Student: How does a nanobody grip a largely helical site on interleukin-20, where hydrophobic side chains lie among charged ones that are costly to strip of water?

The target is: MKGFGLAFGLFSAVGFLLWTPLTGLKTLHLGSCVITANLQAIQKEFSEIRDSVQAEDTNIDIRILRTTESLKDIKSLDRCCFLRHLVRFYLDRVFKVYQTPDHHTLRKISSLANSFLIIKKDLSVCHSHMACHCGEEAMEKYNQILSHFIELELQAAVVKALGELGILLRWMEEML

The starting binder is: EVQLVESGGGLVQAGGSLRLSCVASGISLENSTNAWYRQPPGNERDWVATIYKTRTLYADSVKGRFTVSRDNAKNTLYLQMNSLEPEDTATYYCWDFKGKIWGQGTLVTVSS

In silico complex, binder last:
């Protein structure tokens, strides 16, 4: 039965195609706020530029993202607000500002920015539904990040913050 | 007592300007990081601007319209707000990083 083998092969190919996109989306729990993101794809995109960006950072003994060890250390209700501010910070002060002559790196940063825009939109929905409250803890920790950032020269701060993106991605992964 | 006191809020028409002041007492703003935040009615407190020495950062929604500055002799932080829009309606708070304190807020209402 030649047709039986072909039908089986087509079924397997279709199942693979349908499964792959769905397995990339994960659910993040930020207190009452629940969003989806493909963190593994974002981590893969960053890994392709991480070493080159971190090699540009001459201030290796200083860290901008040092206000907490984990999002779990922040009150559950405040996690959404802290992440929302930090996602906007990366979009507006890091991805948009970073300059390089390397087209490959620019394409990866554009892809990271697009992923962060989706995350920002989802966090904004949580905010509009009152699931994203800004307590003093979230605001204080965000102020510390801004203070660490502004205390460096702009180009140095942008390079360092971009090199530290892996820290933010690990914090988000802990919310799965 | 250490405190920050905001002033200069009020009612202004769209397209208008206001200058907010934040006077510190009991602590010096010099060599500290200062920020302005705003809380629209019924919403969360949101970042506006930060200043450290001569360096400034602005939220995208206010960049080009707002200017943060500091007068160390007067121990006063300022926010110059130009081309105001109804979406700028909020209570504005100042923050001092060294003292880890907020002010009480000043209300800005922008009418269309």

Tutor: It has to match both shape and charge. Every structure and binding change here is computed, not measured. Numbering runs sequentially along each chain, not by an antibody scheme. Each round modifies the incumbent, the best binder so far.

Student: In the binder's CDR2, Tyr52 rests against target Ile150 and Glu151, while Tyr58 hydrogen-bonds through its backbone to target Arg93. Predict the effect of Y52N+Y58K on complex formation.

Tutor: It is predicted to be disfavoured. No reliable pose emerges, so contacts cannot show which substitution is responsible.

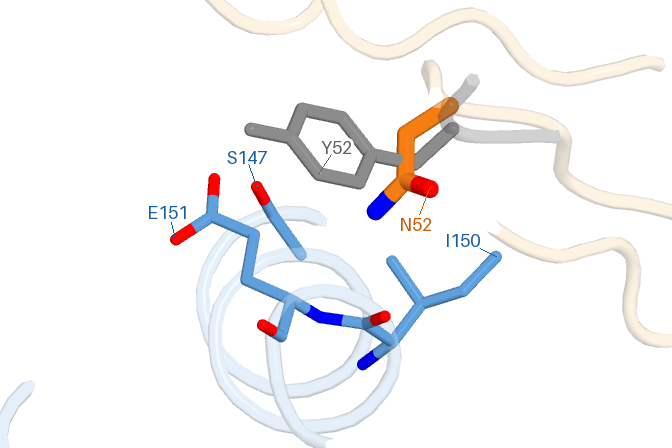
Y52N overlaid on the earlier pose near target Ile150 and Glu151, with the old side chain gray, the new orange and target residues blue. The close-ups each come from a single predicted structure, whose polar contacts are dashed; the text goes by what most predictions agree on, which may be fewer bonds.

Student: How does Y52I alone, replacing that same ring, compare with the incumbent?

Tutor: Its predicted affinity falls short, and its placement is uncertain. Isoleucine is hydrophobic but branched, so this spot may prefer a flat ring.

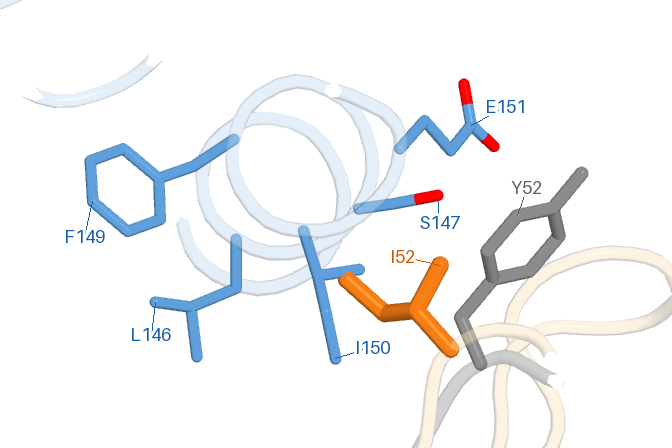
Y52I overlaid on the earlier pose near target Ile150 and Glu151.

Student: Binder Leu57 lies against target Phe149 and Ile150. With Y52F+L57F, would binding suffer?

Tutor: Yes, it is expected to, and the pose is unsettled. Since position 52 keeps its ring, extra bulk at 57 is the likelier cause, though it isn't isolated.

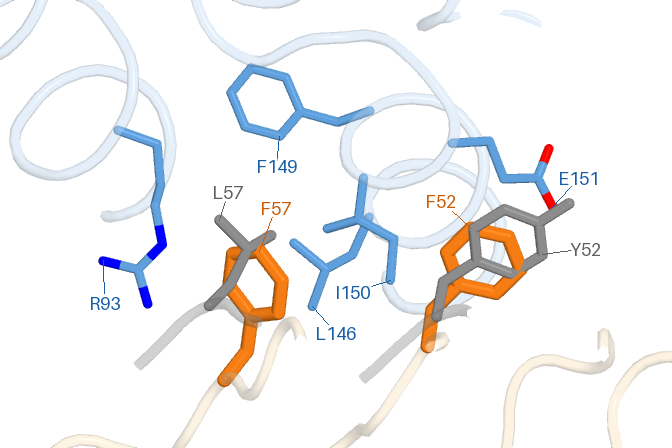
Y52F+L57F with target Phe149, Ile150 and Glu151.

Student: Binder Ile51 only grazes target Ile150. Tell me whether I51T affects binding.

Tutor: It doesn't appear to in the prediction. Thr51 is equally peripheral. Binder Arg55 loses packing against target Glu153, and binder Asp60 its salt bridge to target Arg93, at no evident cost. The starting design stays.

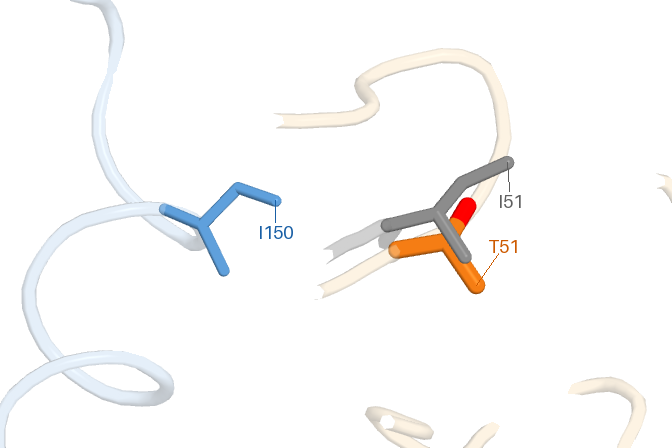
I51T beside target Ile150.

Student: Binder Arg55 bonds to the target backbone at Ile150 and Glu151 and pairs with Glu153. In CDR3, Phe97 meets target Gln144 and Ser147. Is I51V+R55H+F97Y a stronger binder?

Tutor: No, it is modelled as weaker, without a dependable pose. Histidine lacks arginine's reach and steady charge, which might matter, but the three substitutions are confounded.

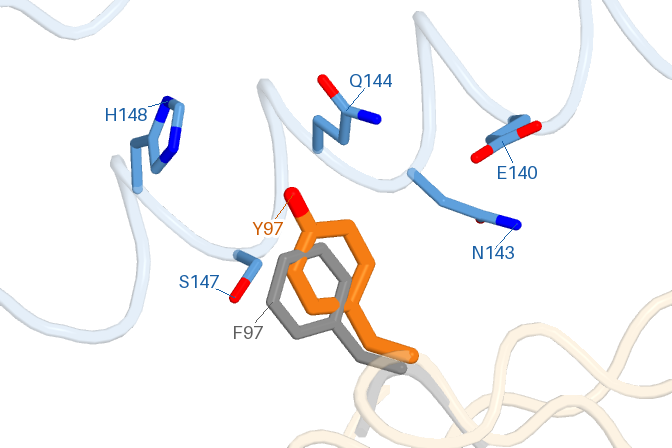
F97Y overlaid on the earlier pose near target Gln144 and Ser147.

Student: In CDR1, Thr33 touches target Ser147. What does T33V+I51T+Y58W do to complex formation?

Tutor: It is predicted to be strongly favoured, and this becomes the incumbent. Val33 touches target Ile150 as well as Ser147, Thr51 stays peripheral, and Trp58 keeps the backbone bond. In the binder's framework, Glu44 and Trp47 gain hydrogen bonds to target Cys134 and His85 respectively, and Asp46 pairs with target Arg84. Trading a hydroxyl for a methyl plausibly suits Ile150, but no single substitution can take the credit.

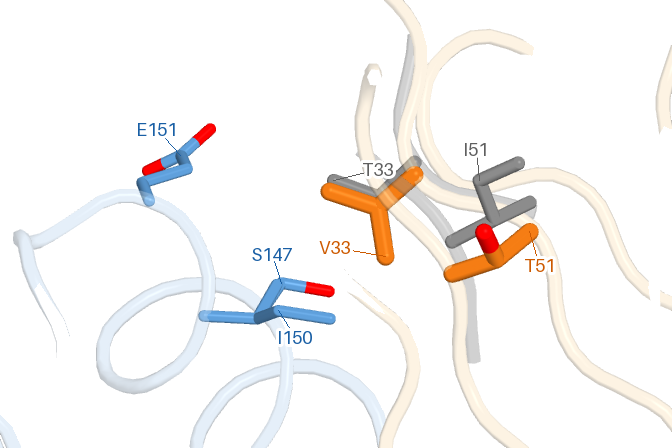
T33V+I51T with target Ser147, Ile150 and Glu151.

Student: Y52H+W58D+F97Y changes the binder residues meeting target Ile150, Arg93 and Ser147, respectively. How does it compare?

Tutor: Predicted affinity closely matches the incumbent, which stays. His52 preserves the ring's contacts, Asp58 keeps the backbone bond, and Tyr97 retains target Ser147 but loses Gln144. A backbone contact may explain why position 58 accepts such different chemistry.

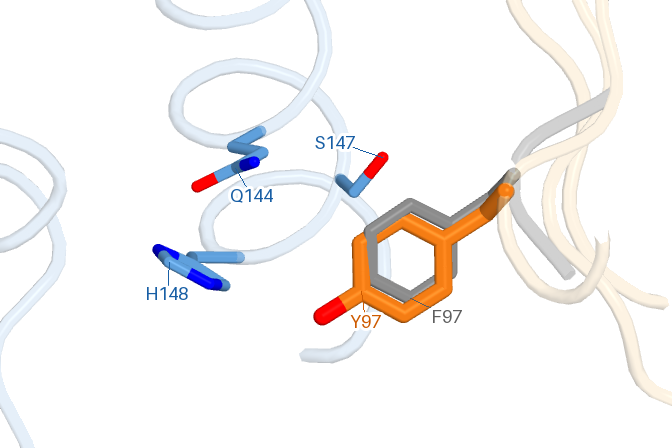
F97Y with target Gln144, Ser147 and His148.

Student: If L57A shortens the leucine lying against target Phe149 and Ile150, does binding suffer?

Tutor: Yes, predicted binding drops sharply, and no trustworthy pose remains. Alanine probably cannot reach far enough to cover that hydrophobic patch.

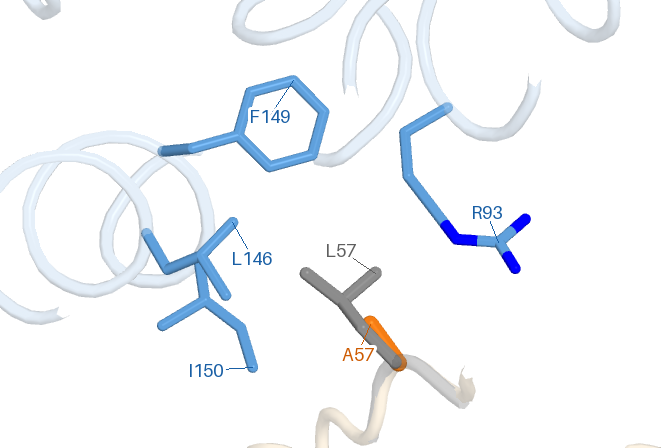
L57A overlaid on the earlier pose near target Phe149 and Ile150.

Student: Binder Tyr52 still meets target Ile150 and Glu151, and CDR3's Lys100 leans on target Glu140. Does Y52F+K100S affect binding?

Tutor: It seems to: computed binding improves, and both are carried forward. Phe52 keeps the same contacts, suggesting the hydroxyl is dispensable, while Ser100 hydrogen-bonds to Glu140. Their shares of the gain are unknown.

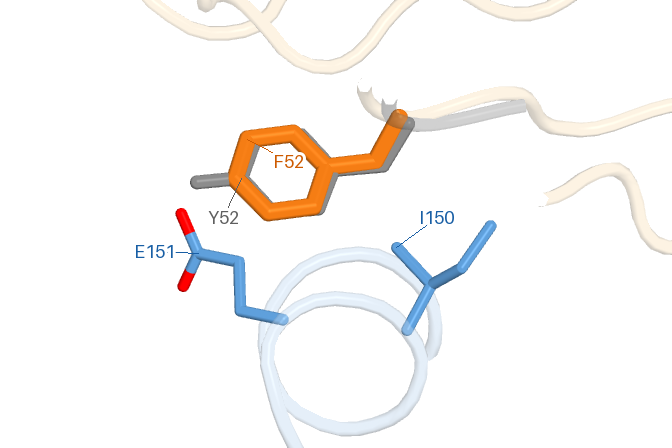
Y52F with target Ile150 and Glu151.

Student: Back at the leucine covering target Phe149 and Ile150, does L57E give a stronger binder?

Tutor: No, it is predicted to be far weaker. Glu57 still touches both and forms a salt bridge with target Arg93, while binder Trp47 loses its bond to target His85. Placing a carboxylate against a hydrophobic patch probably costs more than the bridge repays.

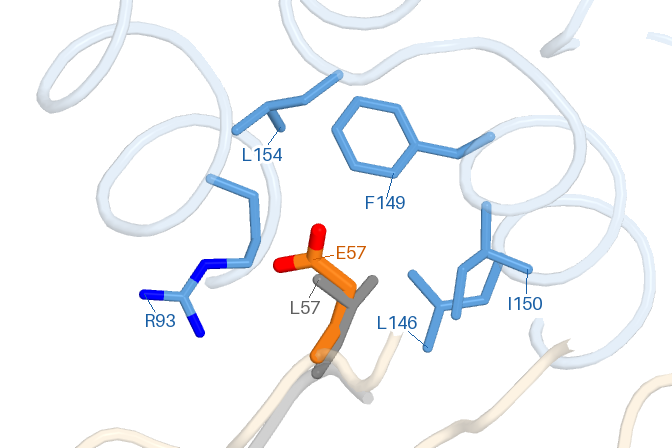
L57E with target Arg93, Phe149 and Ile150.

Student: Binder Phe97 now touches target His148 as well as Gln144 and Ser147. Predict the outcome of T51V+L57M+F97W, which also replaces the peripheral threonine and that leucine.

Tutor: Complex formation is predicted to be disfavoured. Met57 additionally reaches target Arg93 and Leu146. Trp97 trades target Gln144 for Glu151, which binder Val33 stops touching. Wider contact is no guarantee, and these contacts don't explain the decline.

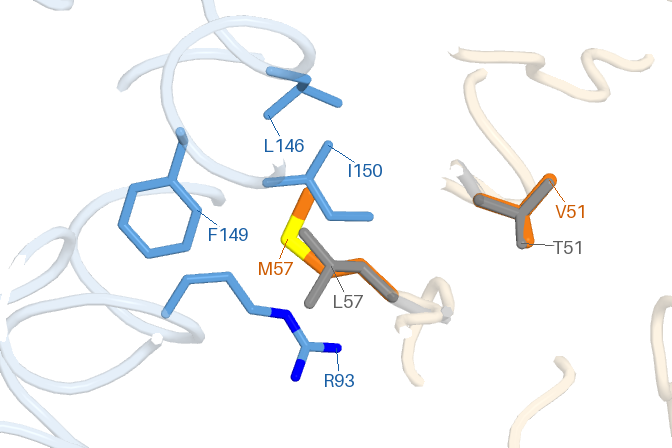
T51V+L57M with target Arg93, Leu146, Phe149 and Ile150.

Student: How does T51A+F52V+F97Y compare, given that Phe52 sits on target Ile150 and Glu151?

Tutor: Its modelled affinity falls far short, with no convincing pose. Losing the ring at 52 would fit the isoleucine result, though the other substitutions may contribute.

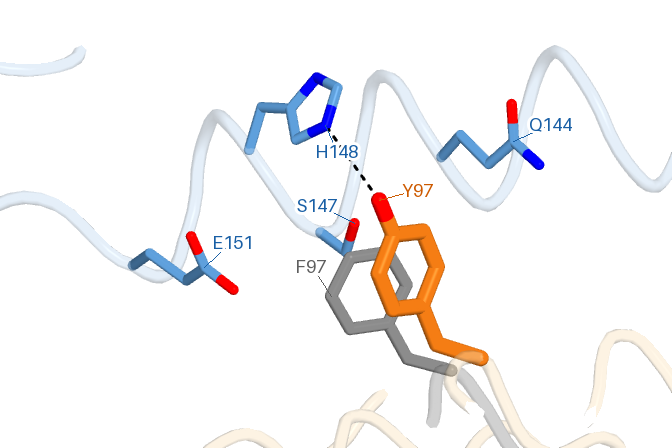
F97Y with target Gln144, Ser147, His148 and Glu151.

Student: If F97K replaces the ring against target Gln144, Ser147 and His148, would binding suffer?

Tutor: No, it is actually predicted to improve, giving a new incumbent. Lys97 keeps the Ser147 contact and forms a salt bridge with target Glu151. Charge pairing apparently outweighs the lost ring packing.

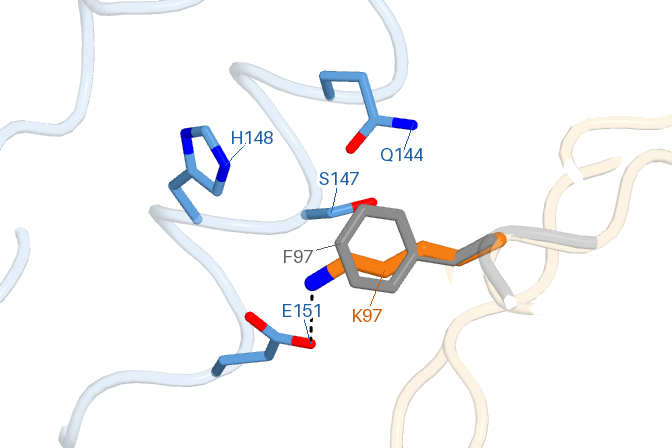
F97K with target Ser147, His148 and Glu151.

Student: Binder Val33 touches target Ser147, Ile150 and Glu151, and Lys97 holds that bridge. Tell me whether V33L+K97L matters.

Tutor: It seems to: computed binding weakens greatly. Leu33 retains only Ser147, Leu97 makes no lasting contact, and binder Trp95 loses its hydrogen bond to target Glu140. Both poorer fit and the missing charge could contribute.

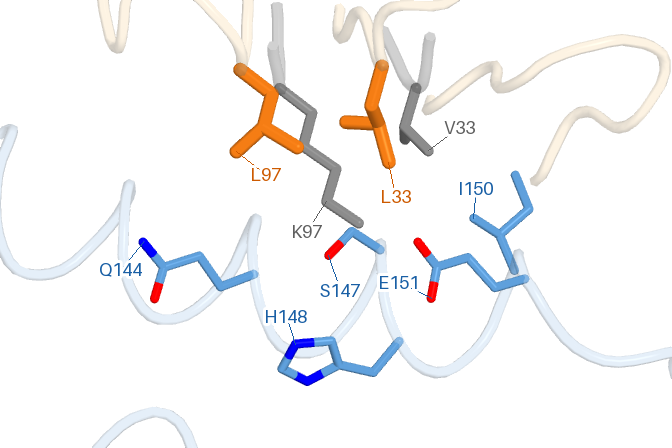
V33L+K97L with target Ser147, Ile150 and Glu151.

Student: Binder Trp58 bonds through its backbone to target Arg93. Is W58N stronger?

Tutor: No, it is expected to bind about as well, so tryptophan stays. Asn58 makes the same bond, suggesting the side chain matters little.

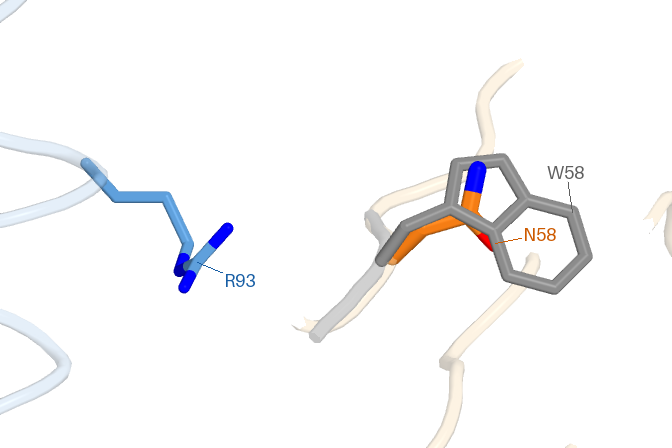
W58N beside target Arg93.

Student: Predict the outcome of F52P, at the ring against target Ile150 and Glu151.

Tutor: Complex formation is predicted to be strongly disfavoured, and the pose is unresolved. Proline removes the aromatic face and may also distort CDR2.

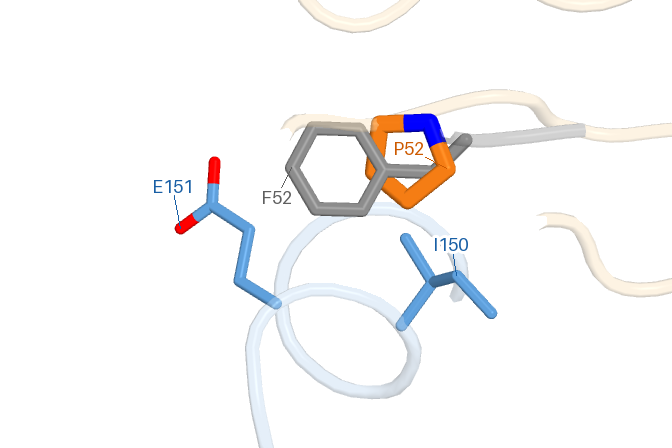
F52P overlaid on the earlier pose near target Ile150 and Glu151.

Student: Which design is best overall?

Tutor: The one carrying T33V+I51T+Y52F+Y58W+F97K+K100S. It has a confidently modelled interface and far better predicted binding than the start.

Its sequence is: EVQLVESGGGLVQAGGSLRLSCVASGISLENSVNAWYRQPPGNERDWVATTFKTRTLWADSVKGRFTVSRDNAKNTLYLQMNSLEPEDTATYYCWDKKGSIWGQGTLVTVSS

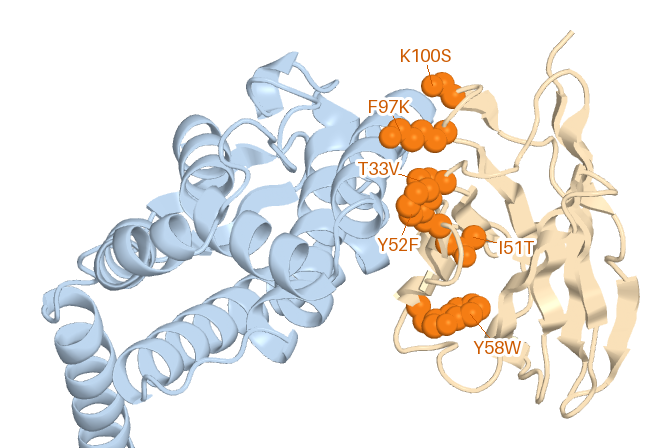
The final complex, with the target pale blue, the binder pale orange and side chains that differ from the start as orange spheres.

Student: What does this target want from a binder?

Tutor: The predictions favour a fitted hydrophobic cover around target Ile150: valine at binder position 33, an aromatic ring at 52, and leucine at 57, which also covers target Leu146 and Phe149. Nearby acids suit polar partners, with binder Lys97 meeting target Glu151, and binder Trp95 and Ser100 meeting target Glu140. Binder Arg55 holds the target backbone, while framework Arg45 and Asp46 supply salt bridges, though none of those three is varied alone. Binder positions 51 and 58 look tolerant.

The predictions argue against removing the ring at 52, shortening or charging Leu57, and putting leucines at 33 and 97 together. A salt bridge appears to pay beside the hydrophobic patch, but not when its charge has to sit on top of it.